Biochemist: The target is an addiction module toxin of the RelE/StbE family: MHLISMKAILDAVNTFPHHKEELLLLGRVIEKGNCPTPAALKKLYPTLDNFKYLDKHYIIDIANNNLRVVALIFFESQKFYVRHVFTHKEYDRFTDKHRAKGKK

The starting antibody Fv is: VH: EVQLVQSGAEVKKPGSSVKVSCKASGYTLRYYIISWVRQAPGQGLEWMGEILPTIDETYYAQKFQGRVTITADESTSTAYMELSSLRSEDTAVYYCARTMIGSRFVLDYWGQGTLVTVSS VL: NFMLTQPHSVSESPGKTVTISCTRSSGDISGNRVQWYQQRPGSAPTTVIYRGSNRPSGVPDRFSGSIDSSSNSASLTISGLKTEDEADYYCQSGDTSLKVSVFGGGTKLTVL

Structural biologist: The structures and binding effects here are all model predictions, and experiments could show something different.

Biochemist: Numbering each chain sequentially, with H: for heavy, L: for light and no prefix for the target, what do H:R104->T and L:T96->A do together?

Structural biologist: H:R104 in CDR-H3 rests against L25, and L:T96 in CDR-L3 against E22. The variant is predicted to bind far more weakly than the start, and has no reliable placement on the target. Shortening both side chains may remove needed contact, but their effects cannot be separated.

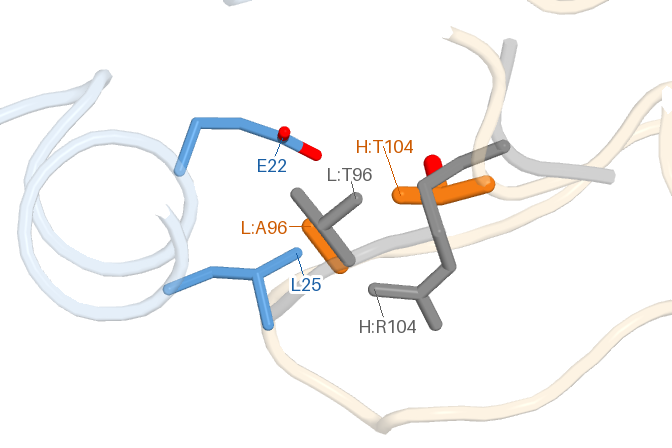
H:R104->T and L:T96->A are overlaid on the earlier pose near E22 and L25, with old side chains gray, new ones orange and target residues blue. In every panel, a dashed line is a polar contact in that particular model; the text goes by what most predictions agree on, which may be fewer bonds.

Biochemist: What about H:R30->Y with H:I55->D?

Structural biologist: H:R30 in CDR-H1 hydrogen-bonds to the K32 backbone, while H:I55 in CDR-H2 lies against R28, V29 and K32. This pair is far inferior by the score, and its binding geometry is uncertain. Putting a charge against nonpolar V29 is a plausible cost, though neither replacement is isolated here.

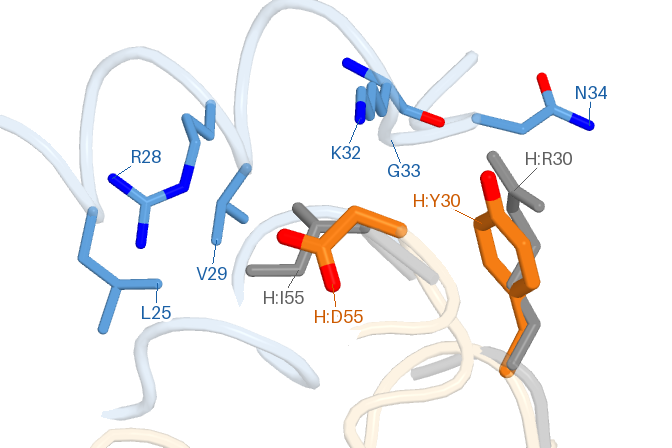
H:I55->D and H:R30->Y are overlaid on the earlier pose near R28, V29, K32 and N34.

Biochemist: How does L:R33->T fare?

Structural biologist: This CDR-L1 arginine contacts N64. Predicted binding is about the same, so the start remains the running best. Threonine still reaches N64, although neighboring L:N32 loses its packing there and a hydrogen bond to that residue's backbone.

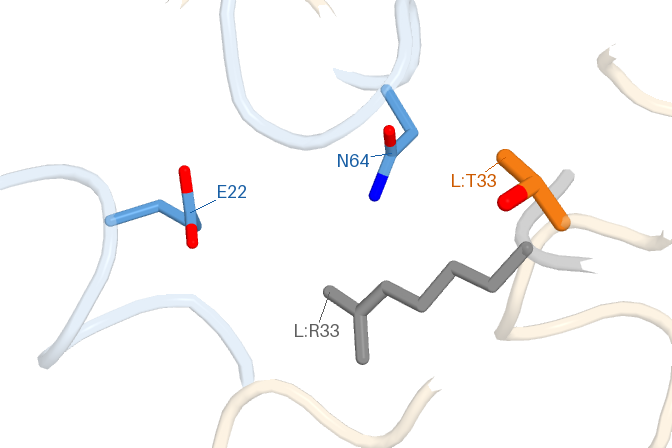
L:R33->T is shown with target E22 and N64.

Biochemist: And H:L52->H?

Structural biologist: H:L52 in CDR-H2 only grazes L25. The variant is expected to be a much weaker binder, with no dependable pose. So slight a contact does not explain that; perhaps leucine supports the loop in a way that polar histidine cannot.

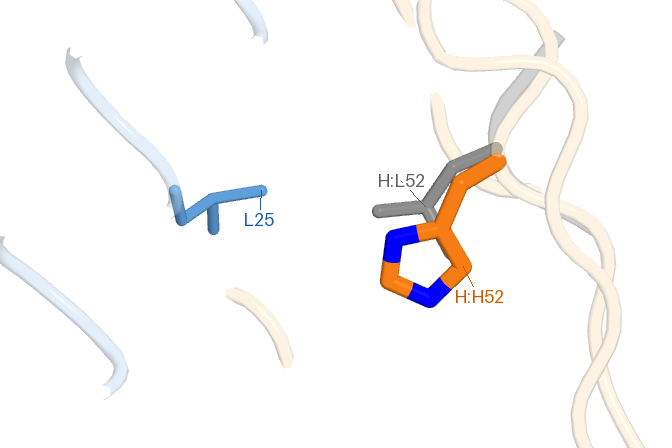
H:L52->H is overlaid on the earlier pose beside target L25.

Biochemist: What happens with H:T54->V?

Structural biologist: H:T54 in CDR-H2 lightly brushes V29, K32, G33 and L44. The variant is predicted to bind more tightly and becomes the running best. Valine makes the same light contacts, but trading a hydroxyl for a methyl probably suits nonpolar V29 and L44. Elsewhere, the H:R104 backbone gains a hydrogen bond to N64, and H:G102 loses its backbone bond with L44.

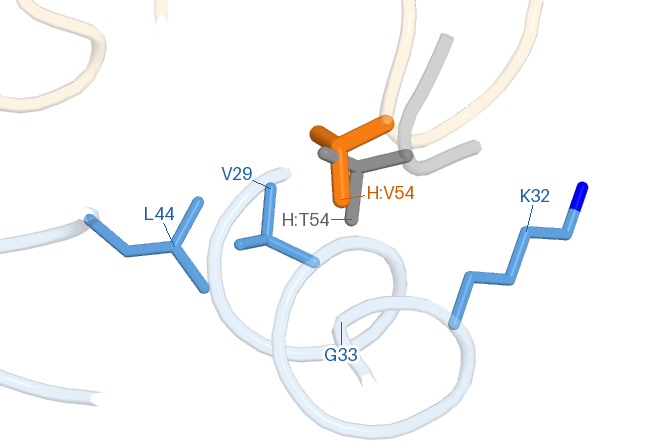
H:T54->V is shown among target V29, K32, G33 and L44.

Biochemist: On that background, what does L:S30->L do?

Structural biologist: L:S30 in CDR-L1 sits just within reach of N66. The replacement is inferior by the score and is dropped. Leucine adds no real contact, while H:R104, L:N32 and L:R33 lose interactions with N64. Hydrogen bonds to N34 and L44 return, but apparently do not offset the disturbance around N64.

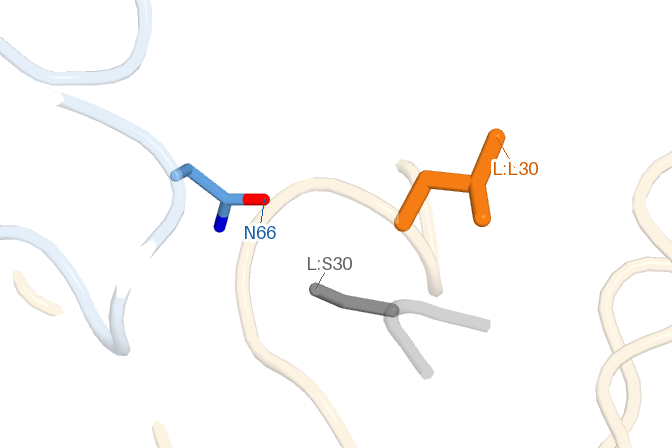
L:S30->L is shown beside target N66.

Biochemist: How about H:T28->W plus L:S97->Y?

Structural biologist: H:T28 in CDR-H1 skims K43, and L:S97 in CDR-L3 skims E21. Expected binding is essentially unchanged, and neither is kept. Tryptophan settles against K43 while tyrosine remains marginal, suggesting that extra bulk at these edges buys little.

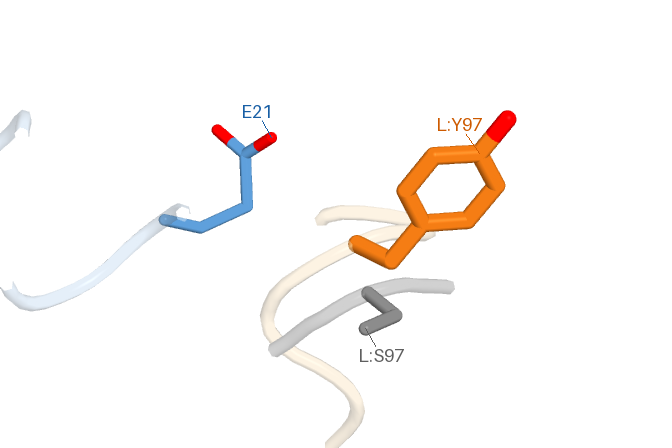
L:S97->Y is shown beside target E21.

Biochemist: What is the effect of H:G102->S?

Structural biologist: In the running best, this CDR-H3 glycine shares a backbone hydrogen bond with N64. The variant is expected to be a stronger binder and is carried forward. Serine keeps that bond, adds another with the A63 backbone and nestles against Y45, so a small side chain may seat the loop better.

Around it, H:S103 now meets N64, H:Y31 bonds to the N34 backbone, and L:R33 takes over a salt bridge to E22 from H:R104. H:E57 loses its packing with R28, as does H:I101 with Y45.

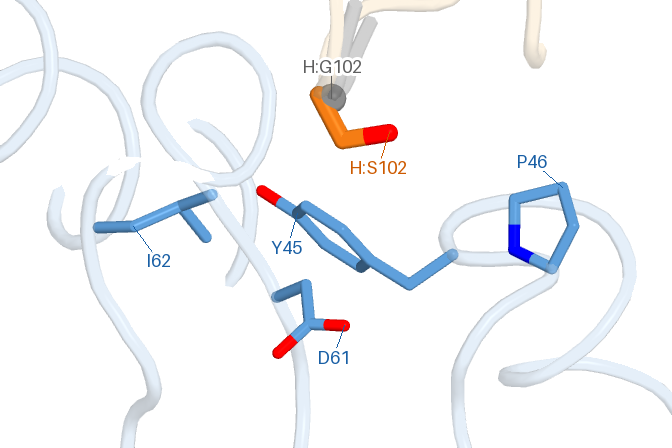
H:G102->S is shown with target Y45, P46, D61 and I62.

Biochemist: And L:T96->F?

Structural biologist: Here L:T96 both touches E22 and hydrogen-bonds to it. The variant is predicted to bind more weakly, so threonine stays. Phenylalanine still touches E22 but has no hydroxyl to offer the carboxylate, a likely penalty. The heavy chain also gains some packing while losing contacts with N34, A63 and N64.

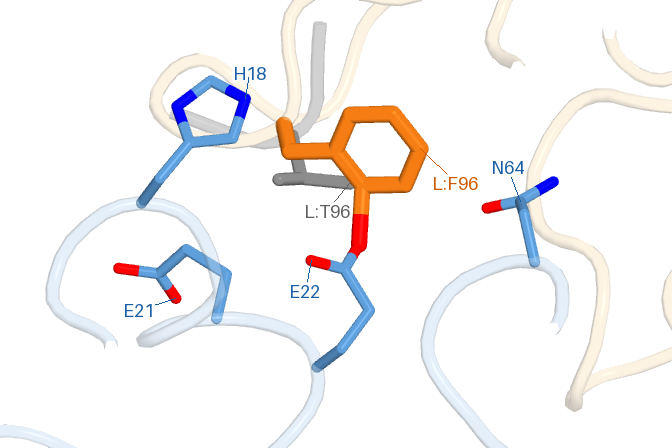
L:T96->F is shown with target H18, E21, E22 and N64.

Biochemist: What comes of H:R30->Y with H:S103->N?

Structural biologist: H:R30 bonds to the K32 backbone, and H:S103 in CDR-H3 leans on N64. The pair is roughly level by the score and is not kept. Tyrosine lies against N34 and bonds to its backbone, while asparagine only grazes N64 and N65; hydrogen bonds to A63 and N65 disappear elsewhere. Gains and losses may cancel. Since tyrosine is tolerated here, H:I55->D looks the likelier cause of the earlier large drop.

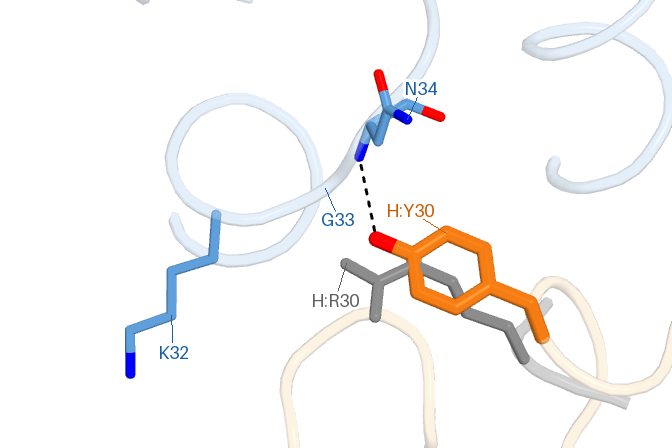
H:R30->Y is shown with target K32, G33 and N34.

Biochemist: How do H:V54->I and L:N32->S fare together?

Structural biologist: H:V54 now contacts V29, and L:N32 in CDR-L1 touches and hydrogen-bonds to both N64 and N66. The variant is superior by the score and becomes the running best. Isoleucine spans V29, K32 and L44, plausibly filling that patch more completely. Serine packs less, but bonds to N66 and, through its own backbone, to N64. H:Y31 loses its bond to N34. Either replacement, or both, could supply the gain.

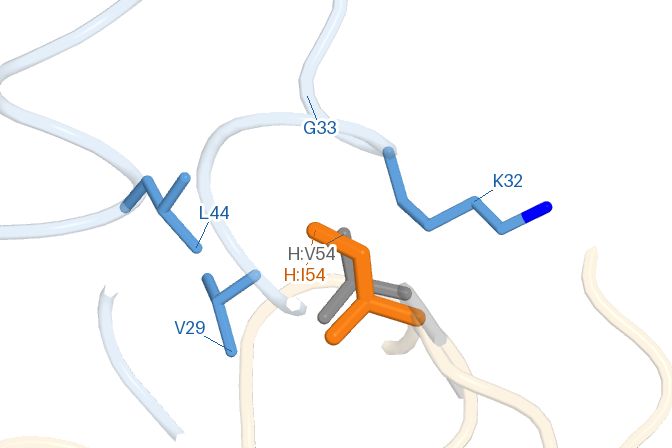
H:V54->I is shown among target V29, K32, G33 and L44.

Biochemist: What about H:S102->I with L:T96->Y?

Structural biologist: H:S102 touches Y45 and pairs with the backbone of A63 and N64, while L:T96 rests against E21 and E22. This variant is expected to be a far weaker binder and is set aside. Isoleucine reaches Y45, T47 and I62 but loses the A63 bond; tyrosine contacts E22 and N64, hydrogen-bonding to the latter. Despite the new contacts, bulk at either site may strain the fit, consistent with the earlier result for L:T96->F.

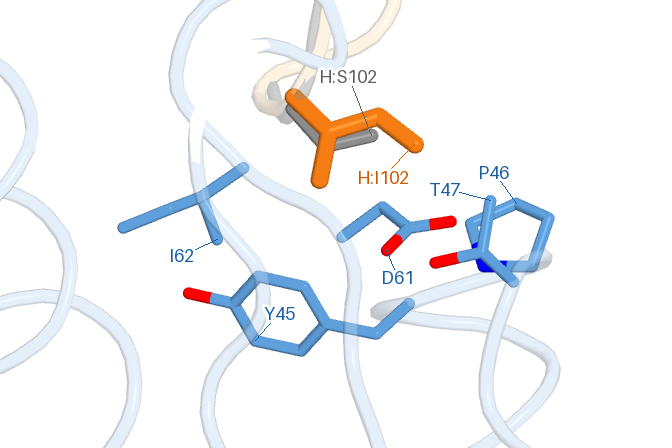
H:S102->I is shown with target Y45, P46, T47, D61 and I62.

Biochemist: What does L:R51->G do?

Structural biologist: L:R51 in CDR-L2 lies along N64 and N65 and hydrogen-bonds to N65. Predicted binding hardly changes, and the running best stands. Glycine makes no lasting contact, while H:R104 picks up L25. The arginine's interactions seem dispensable, perhaps because water serves these polar groups about as well.

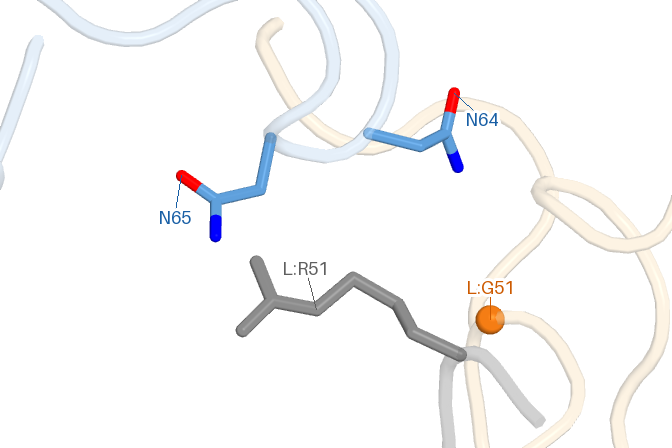
L:R51->G is shown with target N64 and N65.

Biochemist: And H:M100->V?

Structural biologist: H:M100 in CDR-H3 sits against P46. The variant is comparable by the score, so methionine remains. Valine still covers P46, with added contacts elsewhere to L25, N34 and N64. A shorter nonpolar side chain appears sufficient.

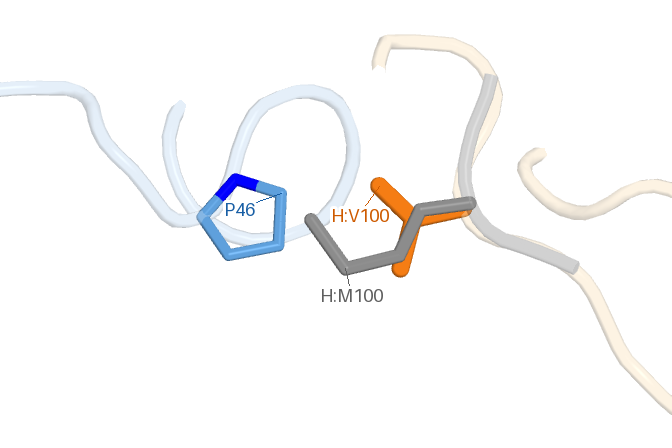
H:M100->V is shown beside target P46.

Biochemist: How does H:I55->V compare?

Structural biologist: H:I55 contacts R28, V29 and K32. The variant is expected to bind about equally well and is not adopted. Valine holds R28 and V29 and exchanges K32 for L25, probably preserving the nonpolar fit against this helix.

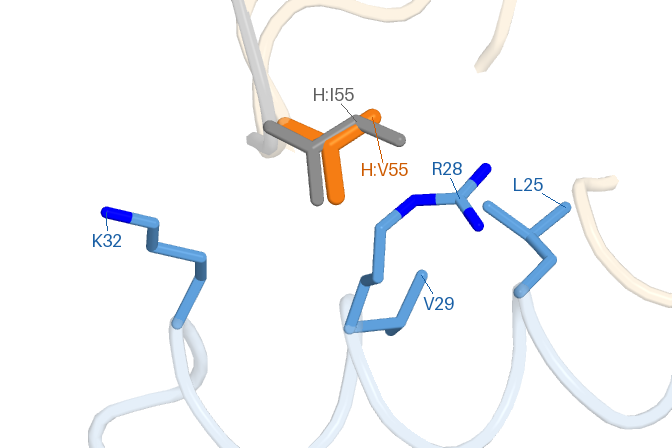
H:I55->V is shown with target L25, R28, V29 and K32.

Biochemist: What happens with H:R30->E?

Structural biologist: The arginine donates a hydrogen bond to the K32 backbone. Predicted affinity stays about the same, leaving the running best in place. Glutamate has no consistent target contact, which suggests that neither the bond nor the positive charge matters much.

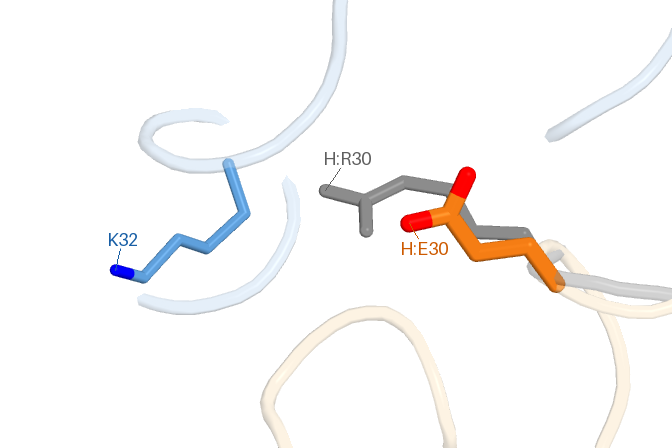
H:R30->E is shown beside target K32.

Biochemist: And L:R51->K?

Structural biologist: L:R51 touches N64 and N65, bonding to the latter. The variant is about even by the score and is not retained. Lysine keeps the N64 contact and the N65 bond. Elsewhere, H:R104 meets L25, L:R33 bonds to N64 and L:T96 leaves E21. As with glycine, the position appears permissive.

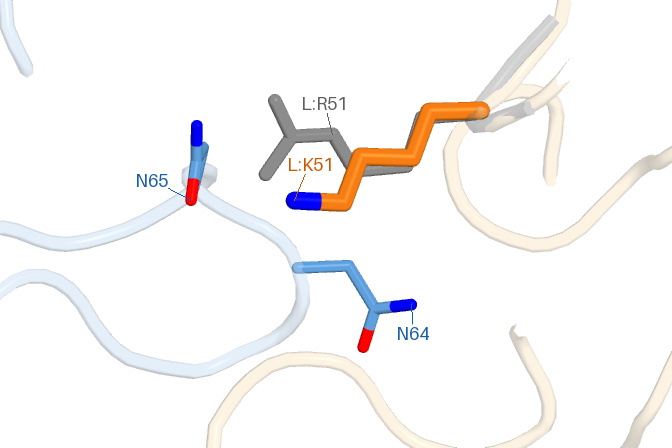
L:R51->K is shown with target N64 and N65.

Biochemist: Which design is best overall?

Structural biologist: The one carrying H:T54->I, H:G102->S and L:N32->S. It is predicted to bind far more tightly than the start, with a confidently modelled interface.

Its sequence is: VH: EVQLVQSGAEVKKPGSSVKVSCKASGYTLRYYIISWVRQAPGQGLEWMGEILPIIDETYYAQKFQGRVTITADESTSTAYMELSSLRSEDTAVYYCARTMISSRFVLDYWGQGTLVTVSS VL: NFMLTQPHSVSESPGKTVTISCTRSSGDISGSRVQWYQQRPGSAPTTVIYRGSNRPSGVPDRFSGSIDSSSNSASLTISGLKTEDEADYYCQSGDTSLKVSVFGGGTKLTVL

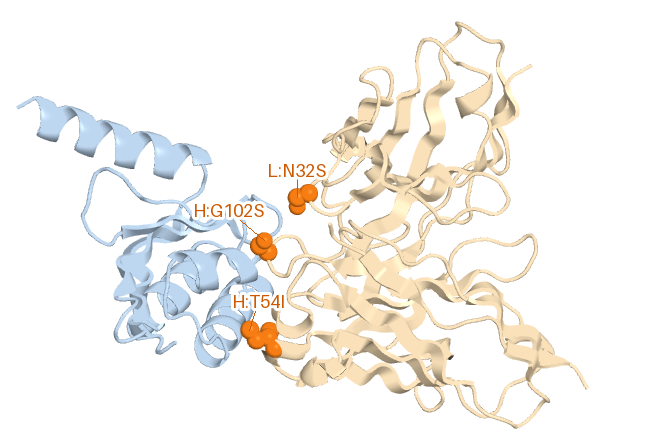
The whole final complex is shown with the target pale blue, the binder pale orange and side chains that differ from the start as orange spheres.

Biochemist: So what does this target want from a binder?

Structural biologist: The predictions favor branched nonpolar side chains at H:54 and H:55, against the helical patch around V29, K32 and L44. They also favor serine at H:102, which touches Y45 while its backbone pairs with A63 and N64. On the light chain, small polar residues fit: threonine at L:96 beside E21 and E22, and serine at L:32 beside N64 and N66, although that serine's own contribution is unresolved.

Methionine or valine at H:100 covers P46. H:Y31 against K43 and L44, H:I101 against L25 and V29, and salt bridges from H:E57 to R28 and L:K99 to E21 add to the modelled interface, but no variant tests them. H:30 and L:51 tolerate quite different side chains despite forming hydrogen bonds.

The predictions disfavor histidine at H:52, leucine at L:30 and phenylalanine at L:96. Aspartate at H:55, isoleucine at H:102, threonine at H:104 and alanine or tyrosine at L:96 are also suspect, though each appears only alongside another replacement.